# Mutations in a minibinder against an HTH arsR-type domain-containing protein

The target is an HTH arsR-type domain-containing protein.

Target sequence: MPEKEKEDRMYELLADLCKMLSNPKRLEIIENLSGEEKSVSELVSEVGIRQANLSQHLAELRKRGLVETRKEGAKVYYRIANPKIVQACDLVREVLLERLSEKENLIKG

Starting binder sequence: NSVSESESESEEERELRRRAARFISAAFSRLEERLAASGAELSAEELLERYFEEGMAALALFLIREAAQ

In silico complex, binder last:
Amino acid sequence: MPEKEKEDRMYELLADLCKMLSNPKRLEIIENLSGEEKSVSELVSEVGIRQANLSQHLAELRKRGLVETRKEGAKVYYRIANPKIVQACDLVREVLLERLSEKENLIKG
Amino acid sequence: NSVSESESESEEERELRRRAARFISAAFSRLEERLAASGAELSAEELLERYFEEGMAALALFLIREAAQ
Repeated sequence: MPEKEKEDRMYELLADLCKMLSNPKRLEIIENLSGEEKSVSELVSEVGIRQANLSQHLAELRKRGLVETRKEGAKVYYRIANPKIVQACDLVREVLLERLSEKENLIKG
Repeated sequence: NSVSESESESEEERELRRRAARFISAAFSRLEERLAASGAELSAEELLERYFEEGMAALALFLIREAAQ
């Protein structure tokens, strides 16, 4: 009984994470954070969207525990909370690129 | 120091990754069949977004099924 309820909760959490990670701008943010933590101003510069939009995306990611903050003086830095999220995005990207490369080779060959 | 201290991936983890990749690839095949049958005309960017969305959903489903075993 309790294990069934834990499974249902796990499915809900995974479905929400899947939907969250399917947004192109959130994926860019995650990729930019994959190697190191960054401030809001650094992310604005690298992702190329308005700060209000970036802050909203970061808030959604933080609410779900996908990113964390660290304060250093007056600056707030963001970092990936769990590197497995980056690994998941990278795996899907790798499979997609491999599939597109295979099609390109067949067309050219 | 310059020596790698990251843990190496186990054979079980590599096999799980390969299974996940196959599951994702199968989902891409089904997406392509649906798009071909529909006759939809998508821009290259729209198509890539559909692929990535499909792949992320497939991975999430794969992980849910693995956790249920």

All structures and effects described here are computed predictions rather than measurements, and real binding may differ.

## Step 1: F28L

Phe28, in the binder's first helix, rests against the target's Val95, Leu96 and Arg99. F28L is predicted to impair binding, so the starting design remains the reference, the best design so far. The mutant cannot be placed reliably on the target, and its contacts are unknown. Leucine may be too small to replace the ring.

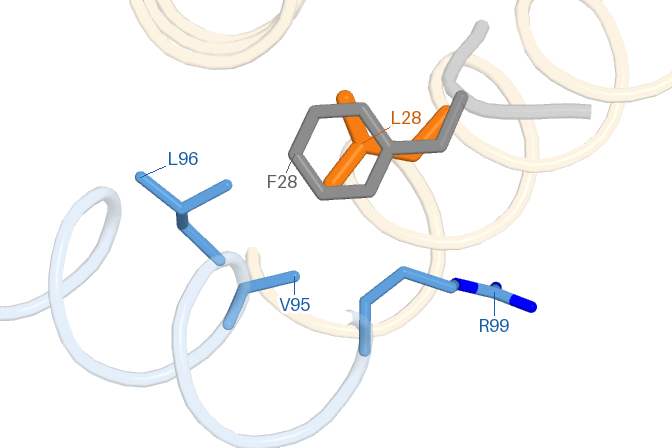
F28L beside target Val95, Leu96 and Arg99, with the old side chain in gray, the new one in orange and target residues in blue. These views use one predicted model apiece and draw its polar contacts as dashes; some don't hold up in repeat predictions, and the text doesn't count them.

## Step 2: A57M

Ala57, in the binder's second helix, only grazes target Cys18. With A57M the modelled interaction gets stronger, and the mutant becomes the reference. Methionine settles against Cys18, while binder Leu61 and Ile64 gain contacts with target Tyr11 and Met10, respectively. The longer nonpolar side chain probably fills space that alanine leaves empty.

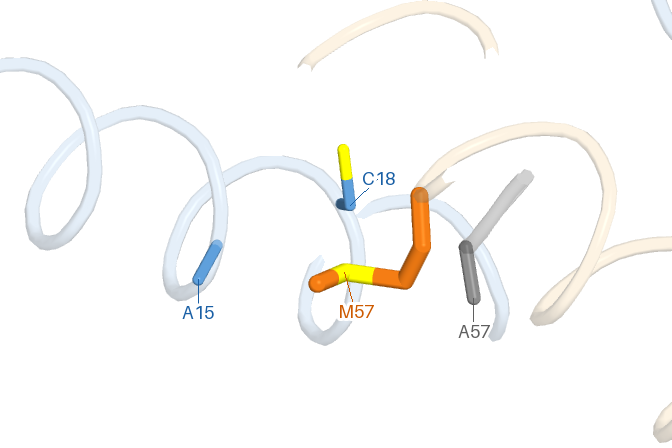
A57M beside target Ala15 and Cys18.

## Step 3: S4F, A21R and S29D

The binder's loop residue Ser4 has no lasting target contact. In the first helix, Ala21 brushes target Leu91 and Val95, and Ser29 hydrogen-bonds to target Arg99. Together, S4F, A21R and S29D are predicted to improve binding, and all are carried forward.

Phe4 lies against target Lys84, Gln87 and Ala88. Arg21 covers Leu91 and Val95 and forms salt bridges with target Glu94 and Glu98, while Asp29 forms one with Arg99. Better charge pairing is a plausible cause, but no single mutation can be credited.

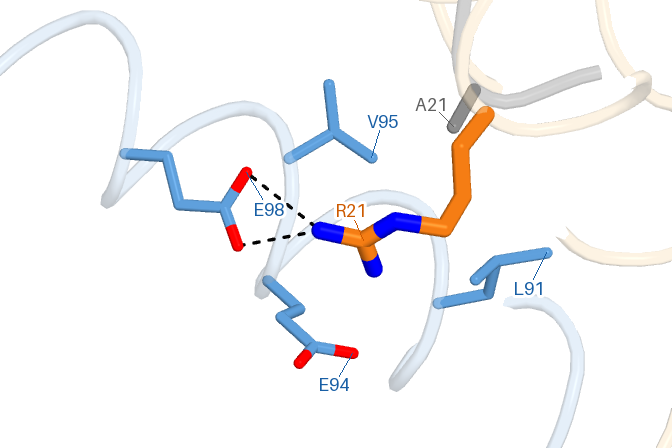
A21R among target Leu91, Glu94, Val95 and Glu98.

## Step 4: M56V

Met56, in the binder's second helix, contacts target Cys18, Ala88, Cys89 and Val92. M56V weakens the modelled interaction and is dropped. Valine keeps only Cys18 and Val92. Binder Phe52 also loses target Ser22, and binder Glu53 loses target Cys18 and Lys19. The short, branched side chain seems unable to span the target's helices as methionine does.

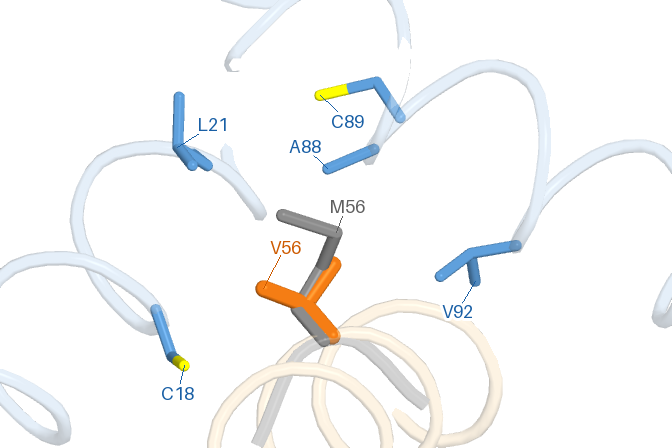
M56V with target Cys18, Leu21, Ala88, Cys89 and Val92.

## Step 5: E49Q

E49Q neutralizes a second-helix binder residue that sits against target Pro24. Predicted binding is essentially unchanged, and the reference keeps Glu49. Glutamine retains the proline contact and adds a hydrogen bond to the backbone of target Ser22, which may do little more than replace a bond to water.

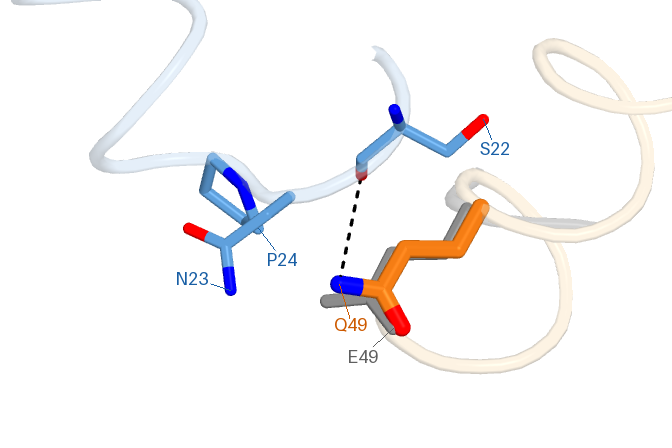
E49Q near target Ser22, Asn23 and Pro24.

## Step 6: F28L and E53R

Binder Phe28 contacts target Val95, Leu96 and Arg99, and Glu53, in the binder's second helix, lies against target Cys18 and Lys19. Combining F28L with E53R is predicted to impair binding, and neither is kept. Leu28 loses Val95 and Arg53 loses Cys18, although binder Tyr51 now reaches Arg99. Either loss could matter, and the first agrees with the idea that leucine is too small at position 28.

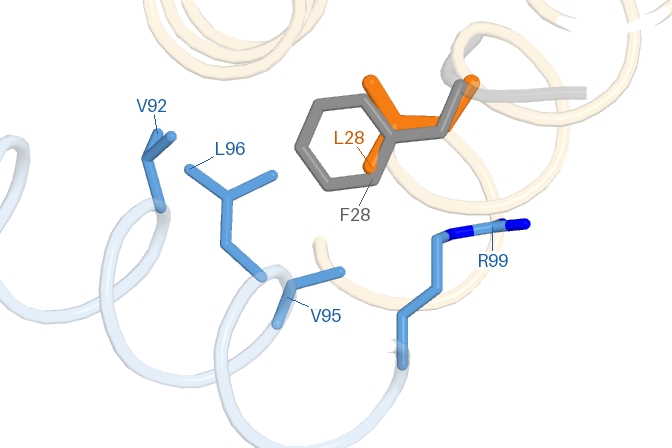
F28L with target Val92, Val95, Leu96 and Arg99.

## Step 7: E53F and A60G

In the binder's second helix, Glu53 touches target Cys18 and Lys19, and Ala60 touches target Leu14. The modelled interaction gets stronger with E53F and A60G, and both enter the reference.

Phe53 keeps the contacts with Cys18 and Lys19, and its backbone hydrogen-bonds to target Ser22. Gly60 hardly reaches Leu14, binder Ile64 loses that residue, and binder Arg17 loses target Leu91. A ring may suit the cysteine and the lysine's hydrocarbon stem better than a carboxylate does, though this step does not separate the two mutations.

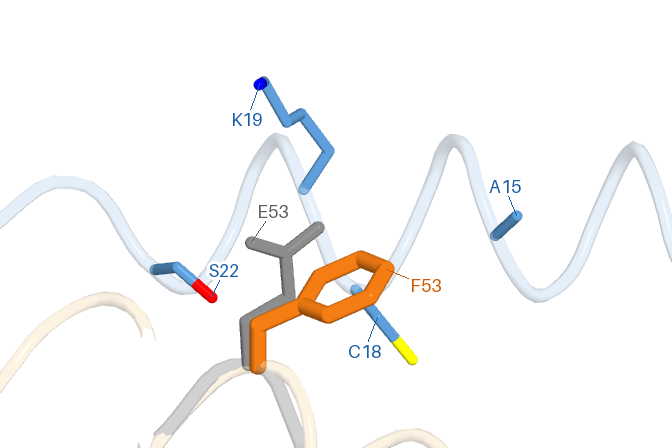
E53F beside target Ala15, Cys18, Lys19 and Ser22.

## Step 8: F53R

F53R replaces the binder ring that lies on target Cys18 and Lys19 with a flexible, positive side chain. The mutation is predicted to impair binding, so Phe53 stays. Arginine holds on to Cys18 but loses Lys19 and the backbone hydrogen bond to target Ser22. Its charge may be unwelcome beside the lysine, and it offers less nonpolar surface.

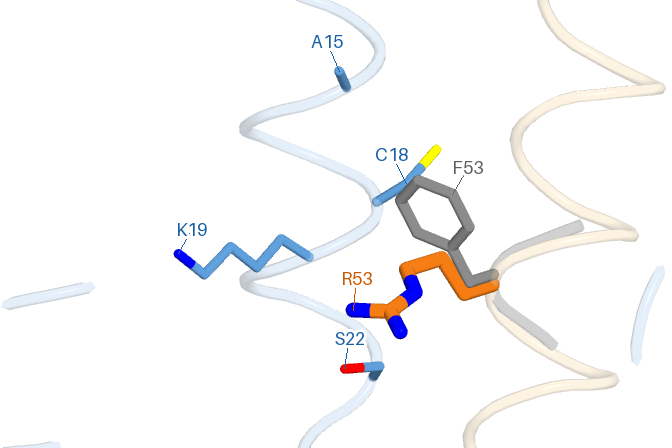
F53R beside target Ala15, Cys18, Lys19 and Ser22.

## Step 9: A27S, Y51K and F53R

Ala27, in the binder's first helix, makes no consistent target contact. In the second helix, Tyr51 touches target Leu96, and Phe53 engages target Cys18, Lys19 and Ser22. With A27S, Y51K and F53R the modelled interaction gets weaker, and the reference stands.

Ser27 remains out of contact. Lys51 keeps Leu96 but brings a positive charge near target Lys103, while binder Leu48 also reaches Leu96. Arg53 retains Cys18 and Lys19 without the bond to Ser22. F53R is unfavorable alone and could account for the result, with repulsion at Lys51 possibly contributing.

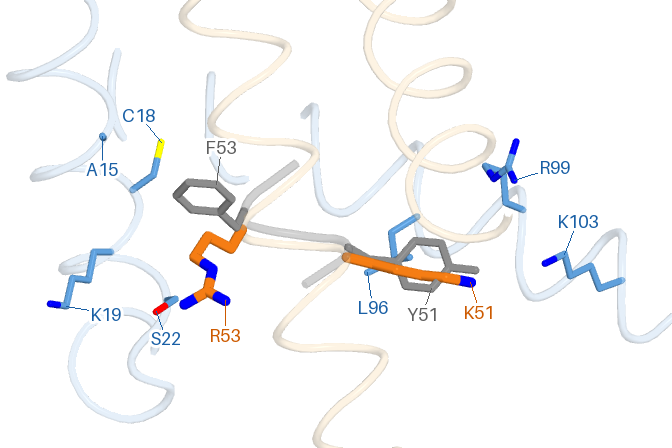
F53R and Y51K with target residues including Cys18, Lys19, Leu96 and Lys103.

## Step 10: E7D

E7D shortens an acidic binder loop residue that has no regular partner on the target. The modelled interaction stays about as strong, and the mutation is not adopted. Asp7 likewise finds no partner, although binder Phe4 picks up a contact with target Lys84. A conservative change outside the interface would be expected to matter little.

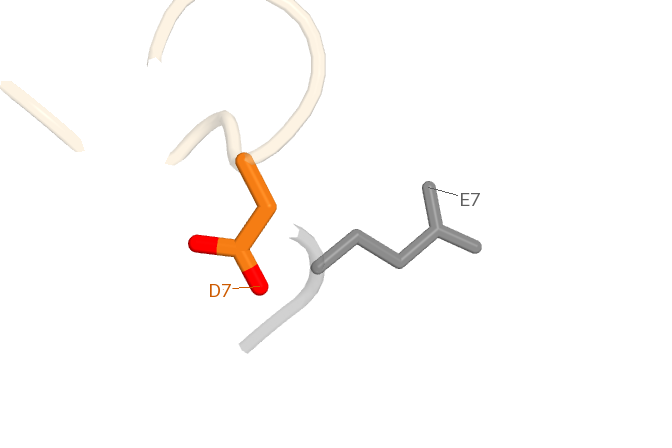
E7D with the old binder laid onto the new pose and no target residue close enough to draw.

## Step 11: A20I, F52Y and M57I

Ala20, in the binder's first helix, skims target Leu91. In the second helix, Phe52 sits among target Leu21, Ser22, Leu27, Cys89 and Val92, and Met57 covers target Leu14, Ala15 and Cys18. A20I, F52Y and M57I together are predicted to impair binding severely and are discarded.

Ile20 now rests on Leu91, but binder Ile24 and Leu59 lose it. Tyr52 trades Leu21 and Cys89 for target Arg93 and Leu96, and Ile57 keeps only Cys18. Binder Phe53 and Ile64 gain packing against target Ser22 and Tyr11, respectively. The tyrosine hydroxyl may fit poorly in a largely nonpolar pocket, and isoleucine may lack methionine's reach, but their effects cannot be separated.

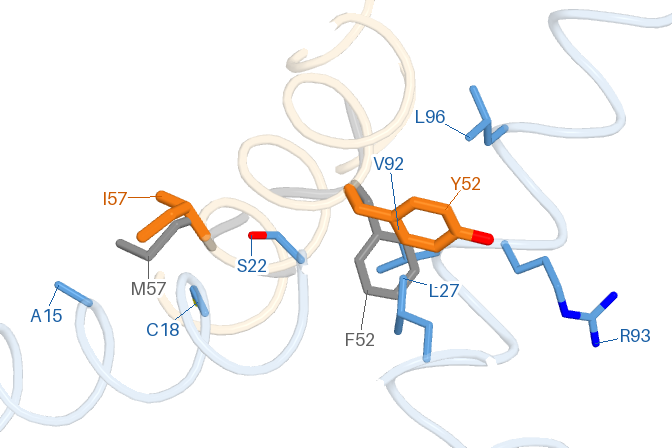
F52Y and M57I with target Ala15, Cys18, Ser22, Leu27, Val92, Arg93 and Leu96.

## Step 12: D29P

Asp29, in the binder's first helix, forms a salt bridge with target Arg99. D29P leaves predicted binding about the same, and the reference retains aspartate. Proline leans on Arg99, while binder Ser25 loses its hydrogen bonds to that residue and binder Ile24 loses target Val92. Binder Tyr51 gains a contact with target Leu100 and a hydrogen bond to target Lys103, against which binder Glu32 now also rests. These gains may offset the losses, despite proline's tendency to disturb helices.

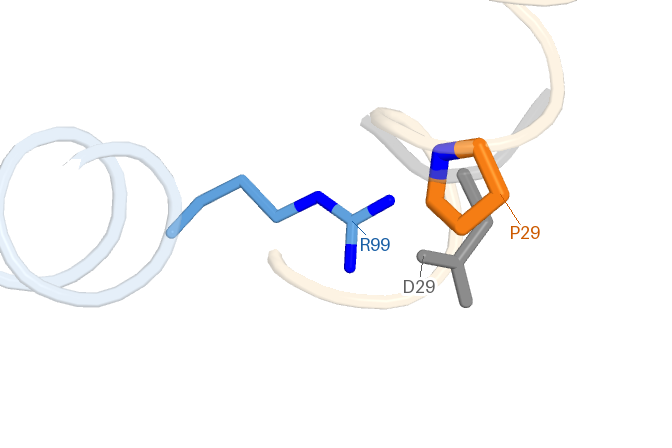
D29P next to target Arg99.

## Step 13: F53G

F53G removes the binder side chain that covers target Cys18 and Lys19. The modelled interaction gets much weaker, and the reference is unchanged. Glycine makes only a glancing contact with target Ser22. Nearby, binder Phe52 loses Ser22 and binder Met56 loses Cys18. The missing ring probably leaves a gap, and glycine's flexibility may also loosen the helix.

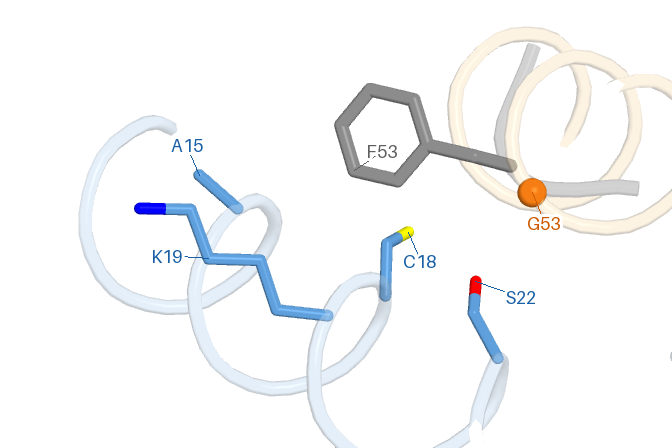
F53G beside target Ala15, Cys18, Lys19 and Ser22.

## Step 14: Y51W and F53L

Binder Tyr51 touches target Leu96, and binder Phe53 meets target Cys18, Lys19 and Ser22. Y51W with F53L is predicted to impair binding greatly, and neither is retained. Trp51 keeps Leu96 and adds target Arg99, while Leu53 preserves the contacts of phenylalanine. Binder Ile64 gains target Tyr11, and binder Ile24 loses target Val92. These modest shifts do not explain so large an effect.

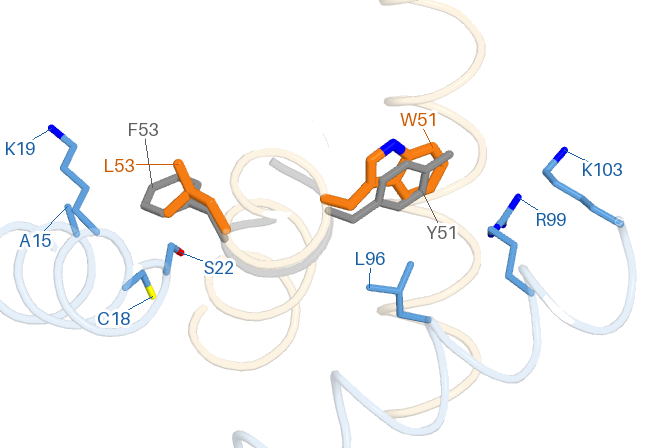
F53L and Y51W with target residues including Cys18, Lys19, Leu96 and Arg99.

## Step 15: F53E

F53E restores the starting glutamate where the binder contacts target Cys18, Lys19 and Ser22, leaving binder Gly60 in place. The modelled interaction gets weaker, so phenylalanine is kept. Glu53 is only marginally in touch with those residues and lacks the backbone hydrogen bond. This reversal isolates a benefit of Phe53, probably from better packing, but does not establish one for Gly60.

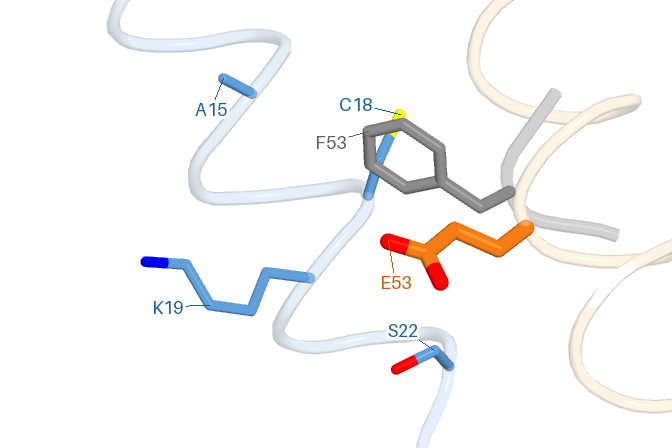
F53E beside target Ala15, Cys18, Lys19 and Ser22.

## Step 16: R21W, F28G and F52W

Binder Arg21 lies across target Leu91 and Val95 and pairs with target Glu94 and Glu98. Binder Phe28 covers target Val95, Leu96 and Arg99, and binder Phe52 occupies the pocket around target Leu21, Leu27 and Cys89. R21W, F28G and F52W make the modelled interaction far weaker and are not kept. No dependable binding arrangement emerges, so new contacts cannot be assigned. Lost salt bridges, a missing ring and an overfilled pocket are all possible causes.

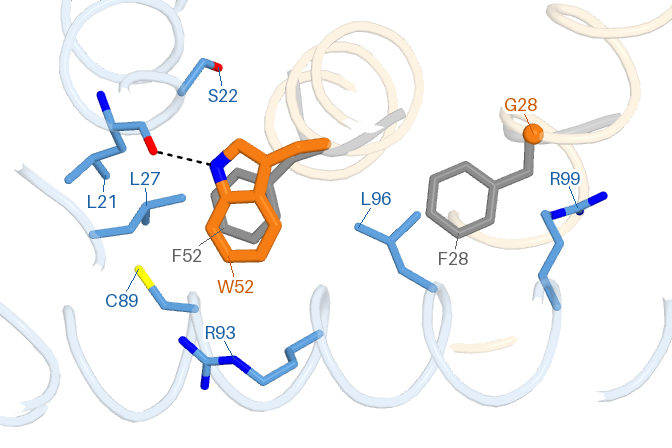
F52W and F28G with target Leu21, Ser22, Leu27, Cys89, Arg93, Leu96 and Arg99.

## The final design and what the predictions favor

The best design is the reference from step 7, carrying S4F, A21R, S29D, E53F, A57M and A60G. Its predicted binding is far stronger than that of the starting design, and its interface is modelled with confidence.

Final binder sequence: NSVFESESESEEERELRRRARRFISAAFDRLEERLAASGAELSAEELLERYFFEGMMALGLFLIREAAQ

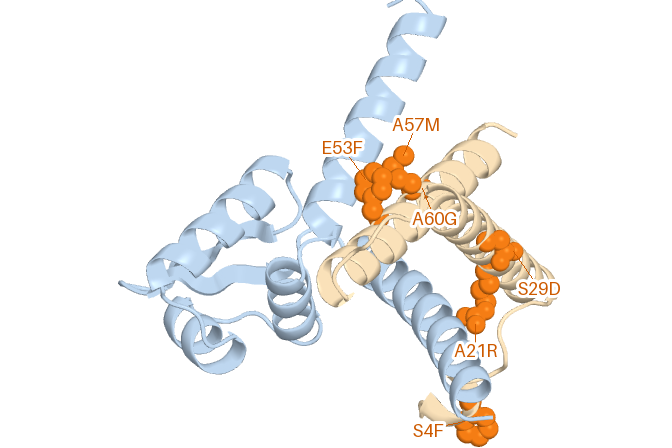
The final complex, with the target in pale blue, the binder in pale orange and side chains that differ from the start as orange spheres.

The predictions favor a binder with a large nonpolar face. Phe28 covers target Val95 and Leu96, Phe52 fills the pocket by target Leu21 and Cys89, and Phe53 lies over target Cys18 and Lys19. Long, flexible methionines suit binder positions 56 and 57, both beside Cys18. Binder Ile24, Leu59, Leu61 and Ile64 extend this face, though no alternatives are tested there.

Around it, the favored design complements the target's charges, with Arg21 facing target Glu94 and Glu98, Asp29 facing target Arg99, and Glu32 facing Arg99 and target Lys103. The case for each charge is less certain, and proline does about as well at position 29. Binder Phe4 is not a steady part of the final interface.

The predictions argue against shrinking binder positions 28 or 56 and against a charged residue or glycine at 53. Replacements of binder Arg21, Tyr51, Phe52 and Met57 also call for caution, although they fare poorly here only as parts of combined mutations and are never tested alone.